# Tuning a minibinder against a SprT-like protein

The target is a SprT-like domain-containing protein from Bacillales, possibly just one domain of it: MDEQEIQRLVEEVSLQYFEVPFLHKAVFNNRLRTTGGRYLLKSHNIELNYRYYEVYGEEELVGIIKHELCHYHLHIAGRGYKHTCPST

The starting binder has 81 residues: SRPAGLFSKDQEAYMKGMFARYRALRRKEGKSRKEAYEIVRAEVEEDAKTDPDAAVALDFIIKHPNLFLVMAEFAFDFNFQ

In silico complex, binder last:
Amino acid sequence: MDEQEIQRLVEEVSLQYFEVPFLHKAVFNNRLRTTGGRYLLKSHNIELNYRYYEVYGEEELVGIIKHELCHYHLHIAGRGYKHTCPST
Amino acid sequence: SRPAGLFSKDQEAYMKGMFARYRALRRKEGKSRKEAYEIVRAEVEEDAKTDPDAAVALDFIIKHPNLFLVMAEFAFDFNFQ
Repeated sequence: MDEQEIQRLVEEVSLQYFEVPFLHKAVFNNRLRTTGGRYLLKSHNIELNYRYYEVYGEEELVGIIKHELCHYHLHIAGRGYKHTCPST
Repeated sequence: SRPAGLFSKDQEAYMKGMFARYRALRRKEGKSRKEAYEIVRAEVEEDAKTDPDAAVALDFIIKHPNLFLVMAEFAFDFNFQ
């Protein structure tokens, strides 16, 4: 699985389960040691552990992607709570 | 610290109970996603009359129903890795 394939997978999971597009970047990070992935608050990007994918396969990787997408969509929704005032 | 924390620890605890209630309706009572959502929403609406944590949860699930559904099905715990 390469960088284009992981980006497409995260975008597909976001549309299939959340019905909202993922608009940032998903990449593998070889420095992840004890976690399957993480959501980065500043960049809005998702990082995934390639060794987790190698050991457990795509189905388990999709579970990690869903977890990080919950953080992503919750963070974006939080911006909506703070930006819902129309009169700015 | 959590610079992007949307909810307090008490609000997160309330929402995890709401997620567990949704899963029980789906898995133990066999309710559809729509039926389980409507039951949970009605229960949270009643709680929101006296509980400010429930009022925050209510506003969230009204505005973001699909996010709620995924978080509930997955038993989301709010922890960052």

The site is mostly helical. Target K66, H67, C70, H71 and L74 run along its center, flanked by target Y17, F18, E19 and L41. The binder meets it mainly with helix 4 and the loops at both ends.

Nothing here comes from an assay: all structures and effects on binding are a model's predictions. Each design is made from, and compared with, the best one so far, called the parent. Residues belong to the binder unless marked as the target's.

## Design 1: M71Y and D77V

M71, in helix 4, rests on target C70, while loop residue D77 grazes target H67. How do tyrosine and valine fare there?

Result: The calculation strongly disfavors the pair. No reliable bound pose emerges. Tyrosine may crowd target C70, but neither mutation is tested alone.

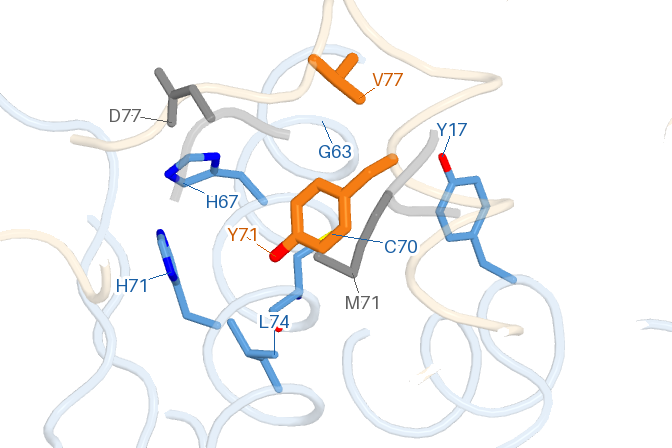
M71Y and D77V near target H67 and C70, with old side chains gray, new ones orange and target residues blue. Dashes in these pictures mark polar contacts in a single prediction; the discussion ignores those that don't recur across predictions.

## Design 2: F78K

F78, in the C-terminal loop, lies against target L74. What happens with lysine in its place?

Result: F78K is strongly disfavored, and the binder cannot be placed with confidence. A charged side chain is probably a poor partner for the nonpolar leucine.

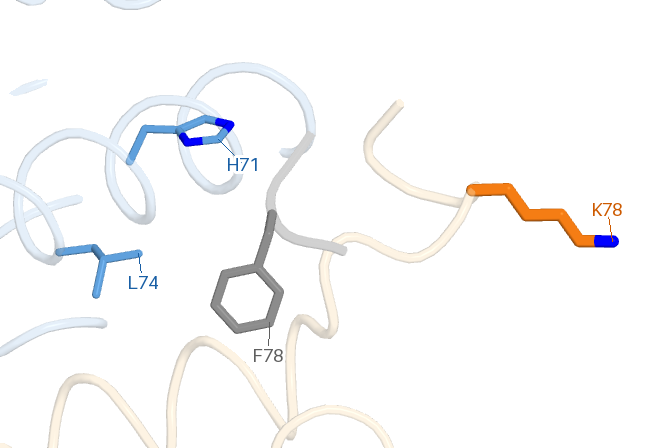
F78K, overlaid on the parent's pose, beside target H71 and L74.

## Design 3: L6K and N66I

L6, in the N-terminal loop, contacts target L74 and G78. N66, in helix 4, meets target F18 and E19, hydrogen-bonding to the latter. What do lysine and isoleucine bring?

Result: This combination is heavily disfavored, with no dependable pose. Lysine puts charge at a nonpolar contact, and isoleucine cannot make a side-chain hydrogen bond; either could be responsible.

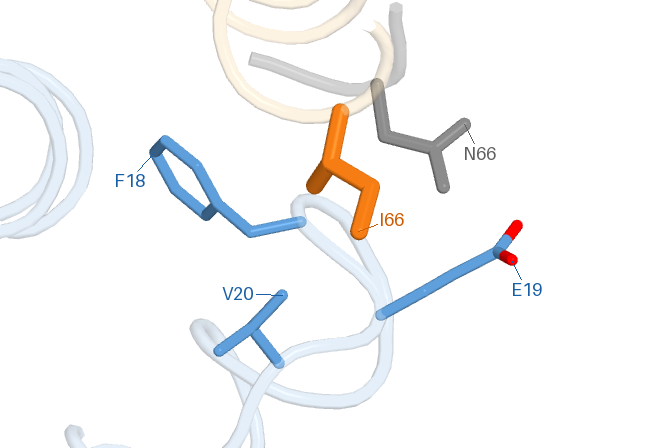
N66I, overlaid on the parent's pose, beside target F18 and E19.

## Design 4: L6A and N66Y

With L6 on target L74 and G78, and N66 on target F18 and E19, how do alanine and tyrosine compare?

Result: Again the calculation strongly disfavors the change, and the pose is uncertain. Alanine may be too short or tyrosine too bulky; their effects cannot be separated.

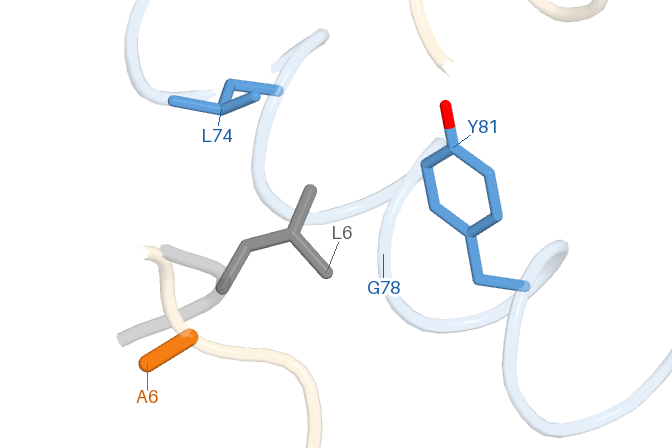
L6A, overlaid on the parent's pose, near target L74, G78 and Y81.

## Design 5: F76V and F78Q

Loop residue F76 covers target H67, C70 and H71, and F78 touches target L74. What follows from replacing both rings?

Result: The design is disfavored by a wide margin and has no trustworthy pose. Lost nonpolar surface, at one position or both, is a plausible cause.

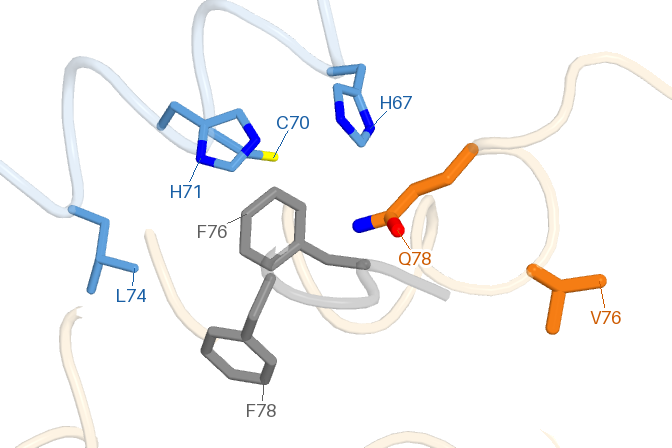
F76V and F78Q, overlaid on the parent's pose, with target H67, C70, H71 and L74.

## Design 6: F7Y and D59H

Loop residue F7 leans on target L74, and D59, in helix 3, brushes target Y81. How are tyrosine and histidine received?

Result: The calculation disfavors them. Y7 only skims target L74, and H59 has no lasting contact. The added hydroxyl may suit this nonpolar spot poorly, though D59H could also contribute.

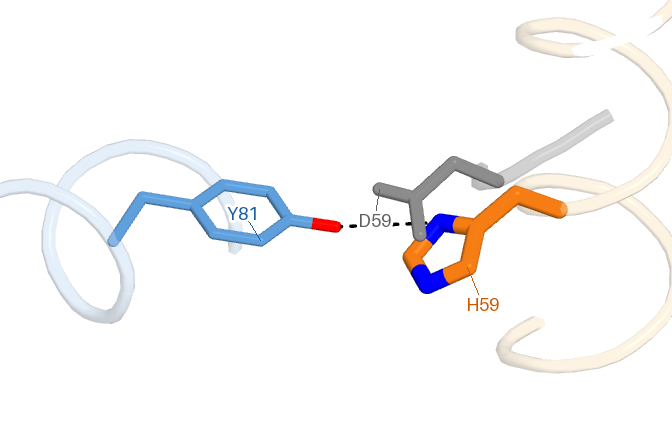
D59H beside target Y81.

## Design 7: P3I and V70F

Loop residue P3 sits on target L41, and V70, in helix 4, on target Y17 and F18. What do larger side chains do?

Result: They are strongly disfavored, leaving the binder's placement unclear. Phenylalanine may overfill its space, or the loop may need proline's rigidity.

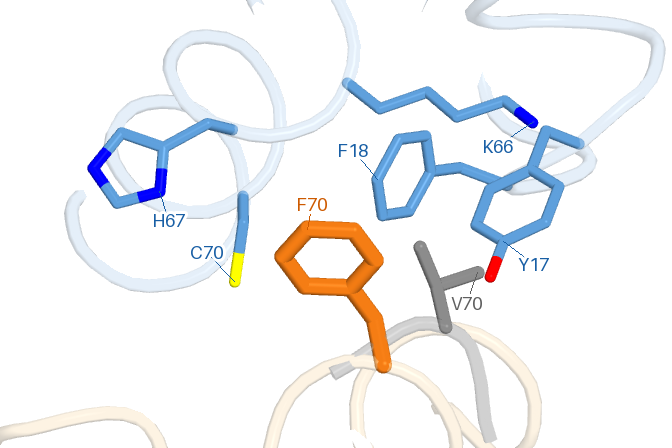
V70F among target Y17, F18, K66 and C70.

## Design 8: F78Y

What if F78, which contacts target L74, keeps its ring and gains a hydroxyl?

Result: F78Y is disfavored by the calculation. Y78 makes no stable contact, and target H71 loses both its hydrogen bond to the N79 backbone and its packing with F80. Together with F78K, this suggests that polarity here unsettles the loop.

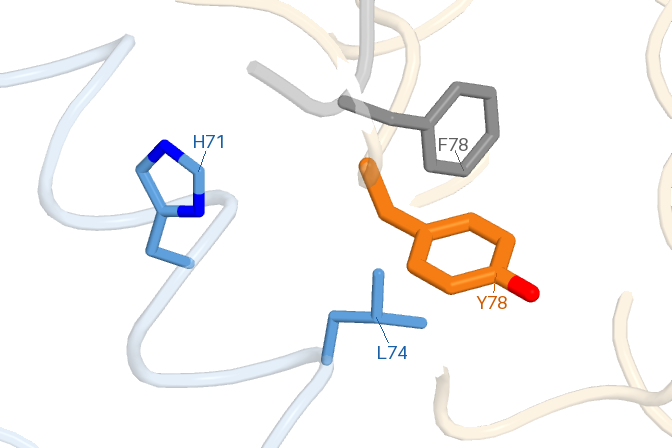
F78Y near target H71 and L74.

## Design 9: F7I

F7 presents a flat ring to target L74. How does branched, nonpolar isoleucine compare?

Result: The calculation heavily disfavors it. I7 merely grazes target Y81, and F60 loses contact with target L74. Ring shape, beyond hydrophobicity, seems to help organize this cluster.

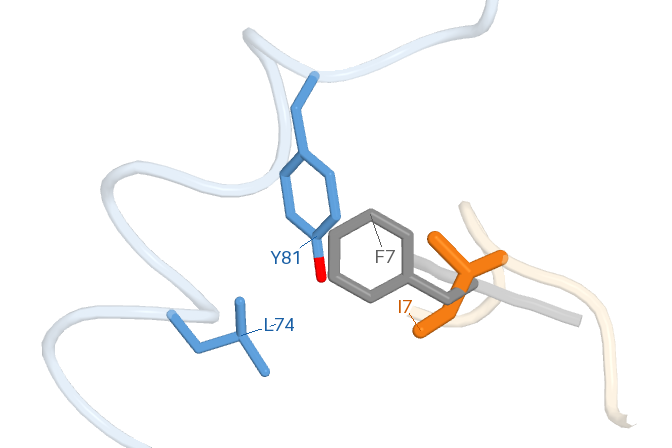
F7I with target L74 and Y81.

## Design 10: F80W

F80, in the C-terminal loop, meets target L41 and H71. What does a larger ring system do here?

Result: F80W is favored by the calculation, and this design becomes the parent. W80 keeps both contacts and adds target Y39, L74 and H75. The broader indole probably fills space that phenylalanine leaves open.

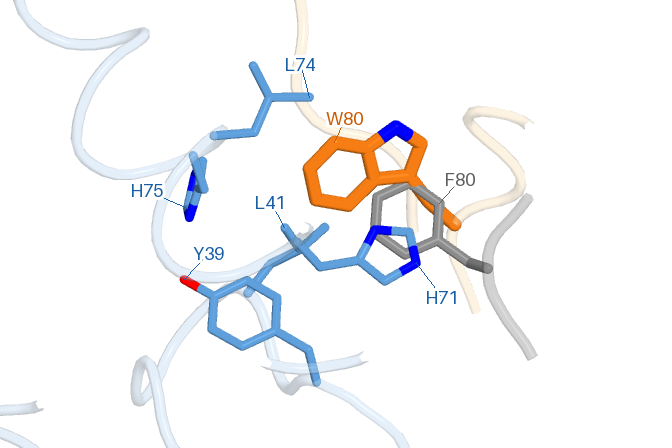
F80W among target Y39, L41, H71, L74 and H75.

## Design 11: R2N

Loop residue R2 just reaches target L41. How does a shorter, neutral asparagine fare?

Result: It is disfavored. N2 has no persistent target contact, though losing so faint a touch hardly explains the outcome.

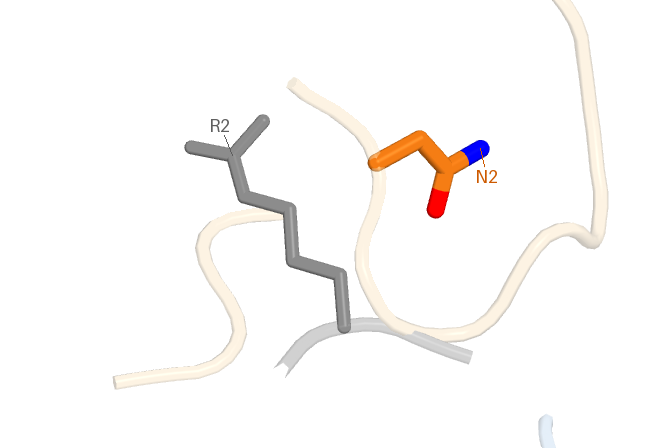
R2N, with the parent overlaid on the new pose and no target residue close enough to draw.

## Design 12: D59T

D59 lightly touches target Y81 from helix 3. What changes with uncharged threonine?

Result: The calculation is essentially indifferent, so the parent stays. T59 makes the same light contact, suggesting that the charge matters little.

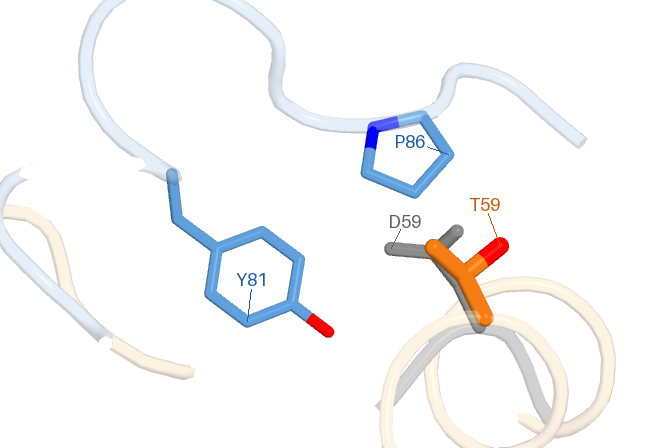
D59T near target Y81 and P86.

## Design 13: A4L

Loop residue A4 has no regular contact with the target. What comes of giving it leucine's reach?

Result: A4L is strongly disfavored, even though L4 reaches target L41 and H75. W80 already touches both, so leucine may compete for its space. New contacts alone do not make a better design.

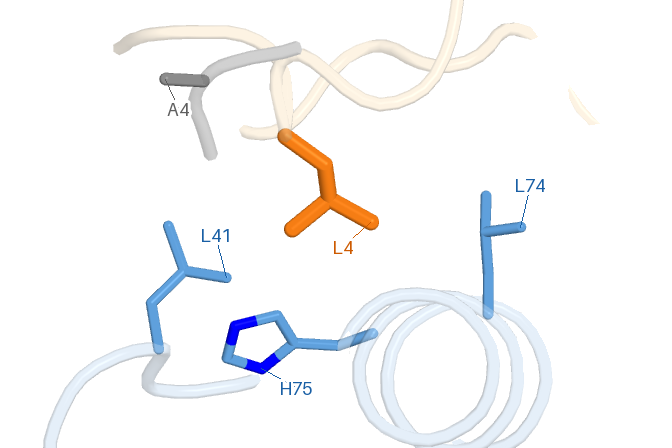
A4L near target L41, L74 and H75, with the parent overlaid on the new pose.

## Design 14: R2N and K63A

R2 grazes target L41, while K63, in helix 3, has no stable target contact. What if both positive charges go?

Result: The calculation strongly disfavors the pair. Neither new residue engages the target. K63A appears to add to the cost of R2N, for reasons the contacts do not reveal.

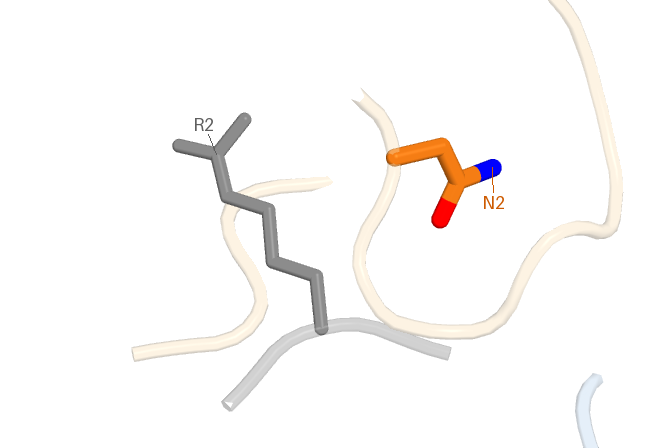
R2N, with the parent superimposed on the new pose and no target residue in drawing range.

## Design 15: L6Y

L6 fits against target L74 and G78. How does an aromatic side chain do there?

Result: L6Y is disfavored by a large margin. Y6 keeps those contacts and adds target H75, but P3 leaves target L41 and F60 leaves target L74. The bigger ring probably displaces its neighbors.

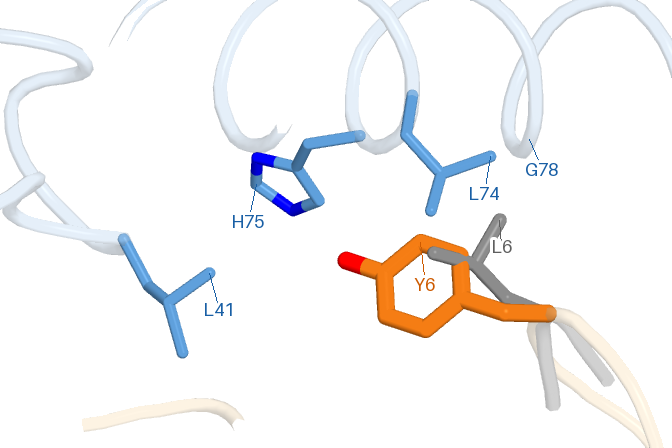
L6Y with target L41, L74, H75 and G78.

## Design 16: F7M

What happens when flexible methionine replaces the F7 ring on target L74?

Result: The calculation strongly disfavors the swap. M7 scarcely reaches target L74, and L6 loses target G78. As with tyrosine and isoleucine, the likely lesson is that a plain aromatic ring fits best.

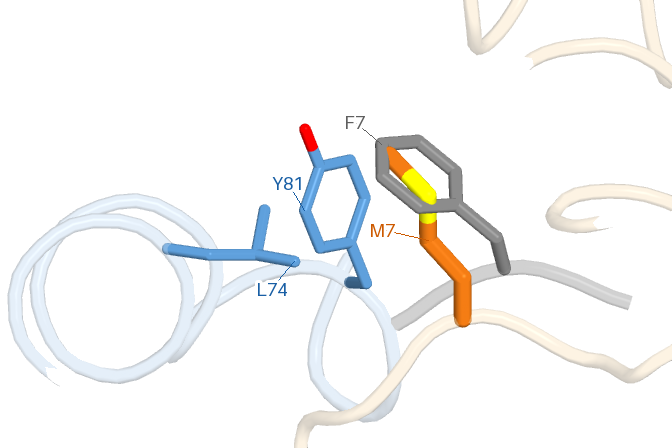
F7M near target L74 and Y81.

## Design 17: R2N and M18R

R2 brushes target L41, and M18, in helix 1, has no sustained target contact. What if one position loses an arginine and the other gains one?

Result: The pair is favored, and both mutations join F80W in the parent. Neither new residue holds a target contact, but A4 now meets target L74, and L6 adds target A77 and Y81. Since R2N alone is disfavored in the same parent, M18R seems to supply the gain, perhaps by indirectly shifting the N-terminal loop.

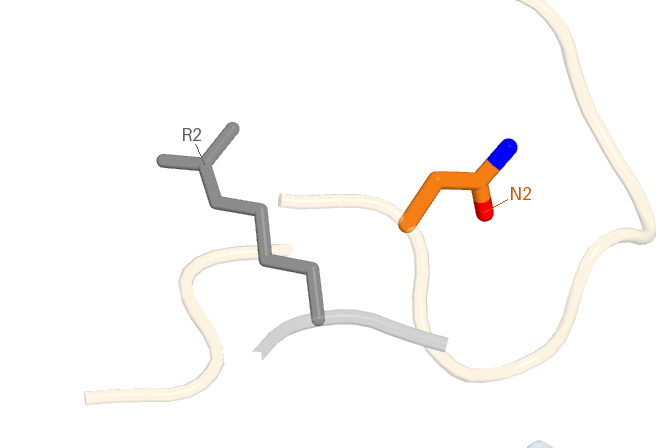
R2N, with the parent laid over the new pose and no target residue near enough to show.

## Design 18: F74V

In the current parent, F74 of helix 4 lies against target G63 and K66. How does the smaller valine compare?

Result: The calculation favors F74V, and it is kept. V74 contacts target K66 and H67, and V70 also gains target K66. Less bulk may let helix 4 settle more snugly.

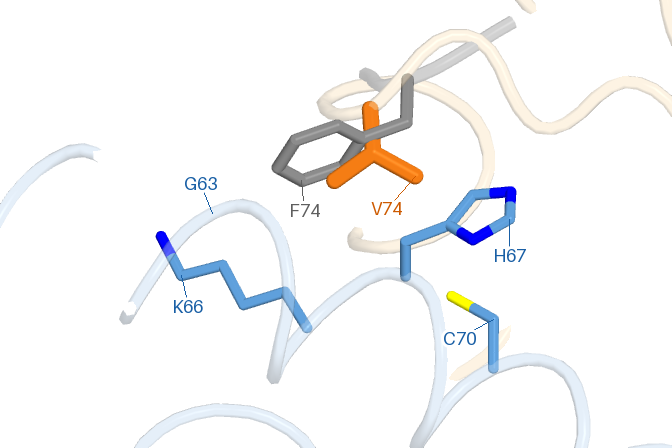
F74V beside target G63, K66, H67 and C70.

## The final design

Design 18, carrying R2N, M18R, F74V and F80W, is the best overall. It is strongly favored over the start, and its interface is predicted with confidence.

Its sequence: SNPAGLFSKDQEAYMKGRFARYRALRRKEGKSRKEAYEIVRAEVEEDAKTDPDAAVALDFIIKHPNLFLVMAEVAFDFNWQ

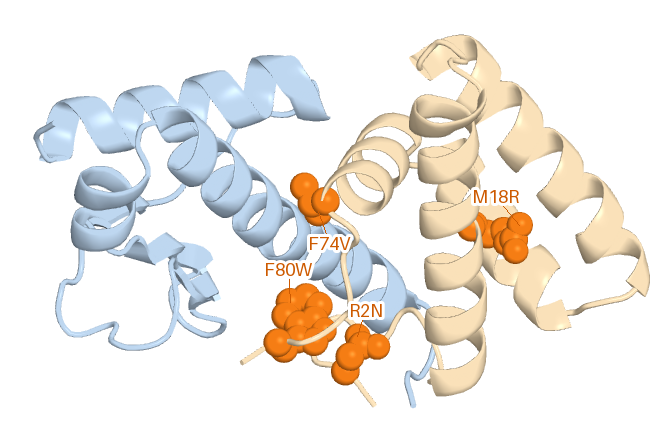
The final complex, with the target pale blue, the binder pale orange and side chains that differ from the start as orange spheres.

## What this target wants

The predictions favor nonpolar cover around target L74, supplied by A4, L6, F60, F76, F78 and W80. Size matters: a small residue is preferred at position 4, leucine at 6, phenylalanine at 78 and broad tryptophan at 80. Phenylalanine is also preferred at 7, although it is not among the final contacts.

Along helix 4, the favored design lays L67, V70, M71 and a compact V74 across target F18, K66, H67 and C70. Hydrogen bonds link N66 to target E19, and the backbones of N79 and P3 to target H71 and K82, respectively. Positions 3, 66, 70, 71 and 76 change only in paired mutations, so their individual needs are less certain.

The predictions argue against polarity at 78, extra bulk at 4 or 6, replacing F7, and any new contact gained by dislodging its neighbors.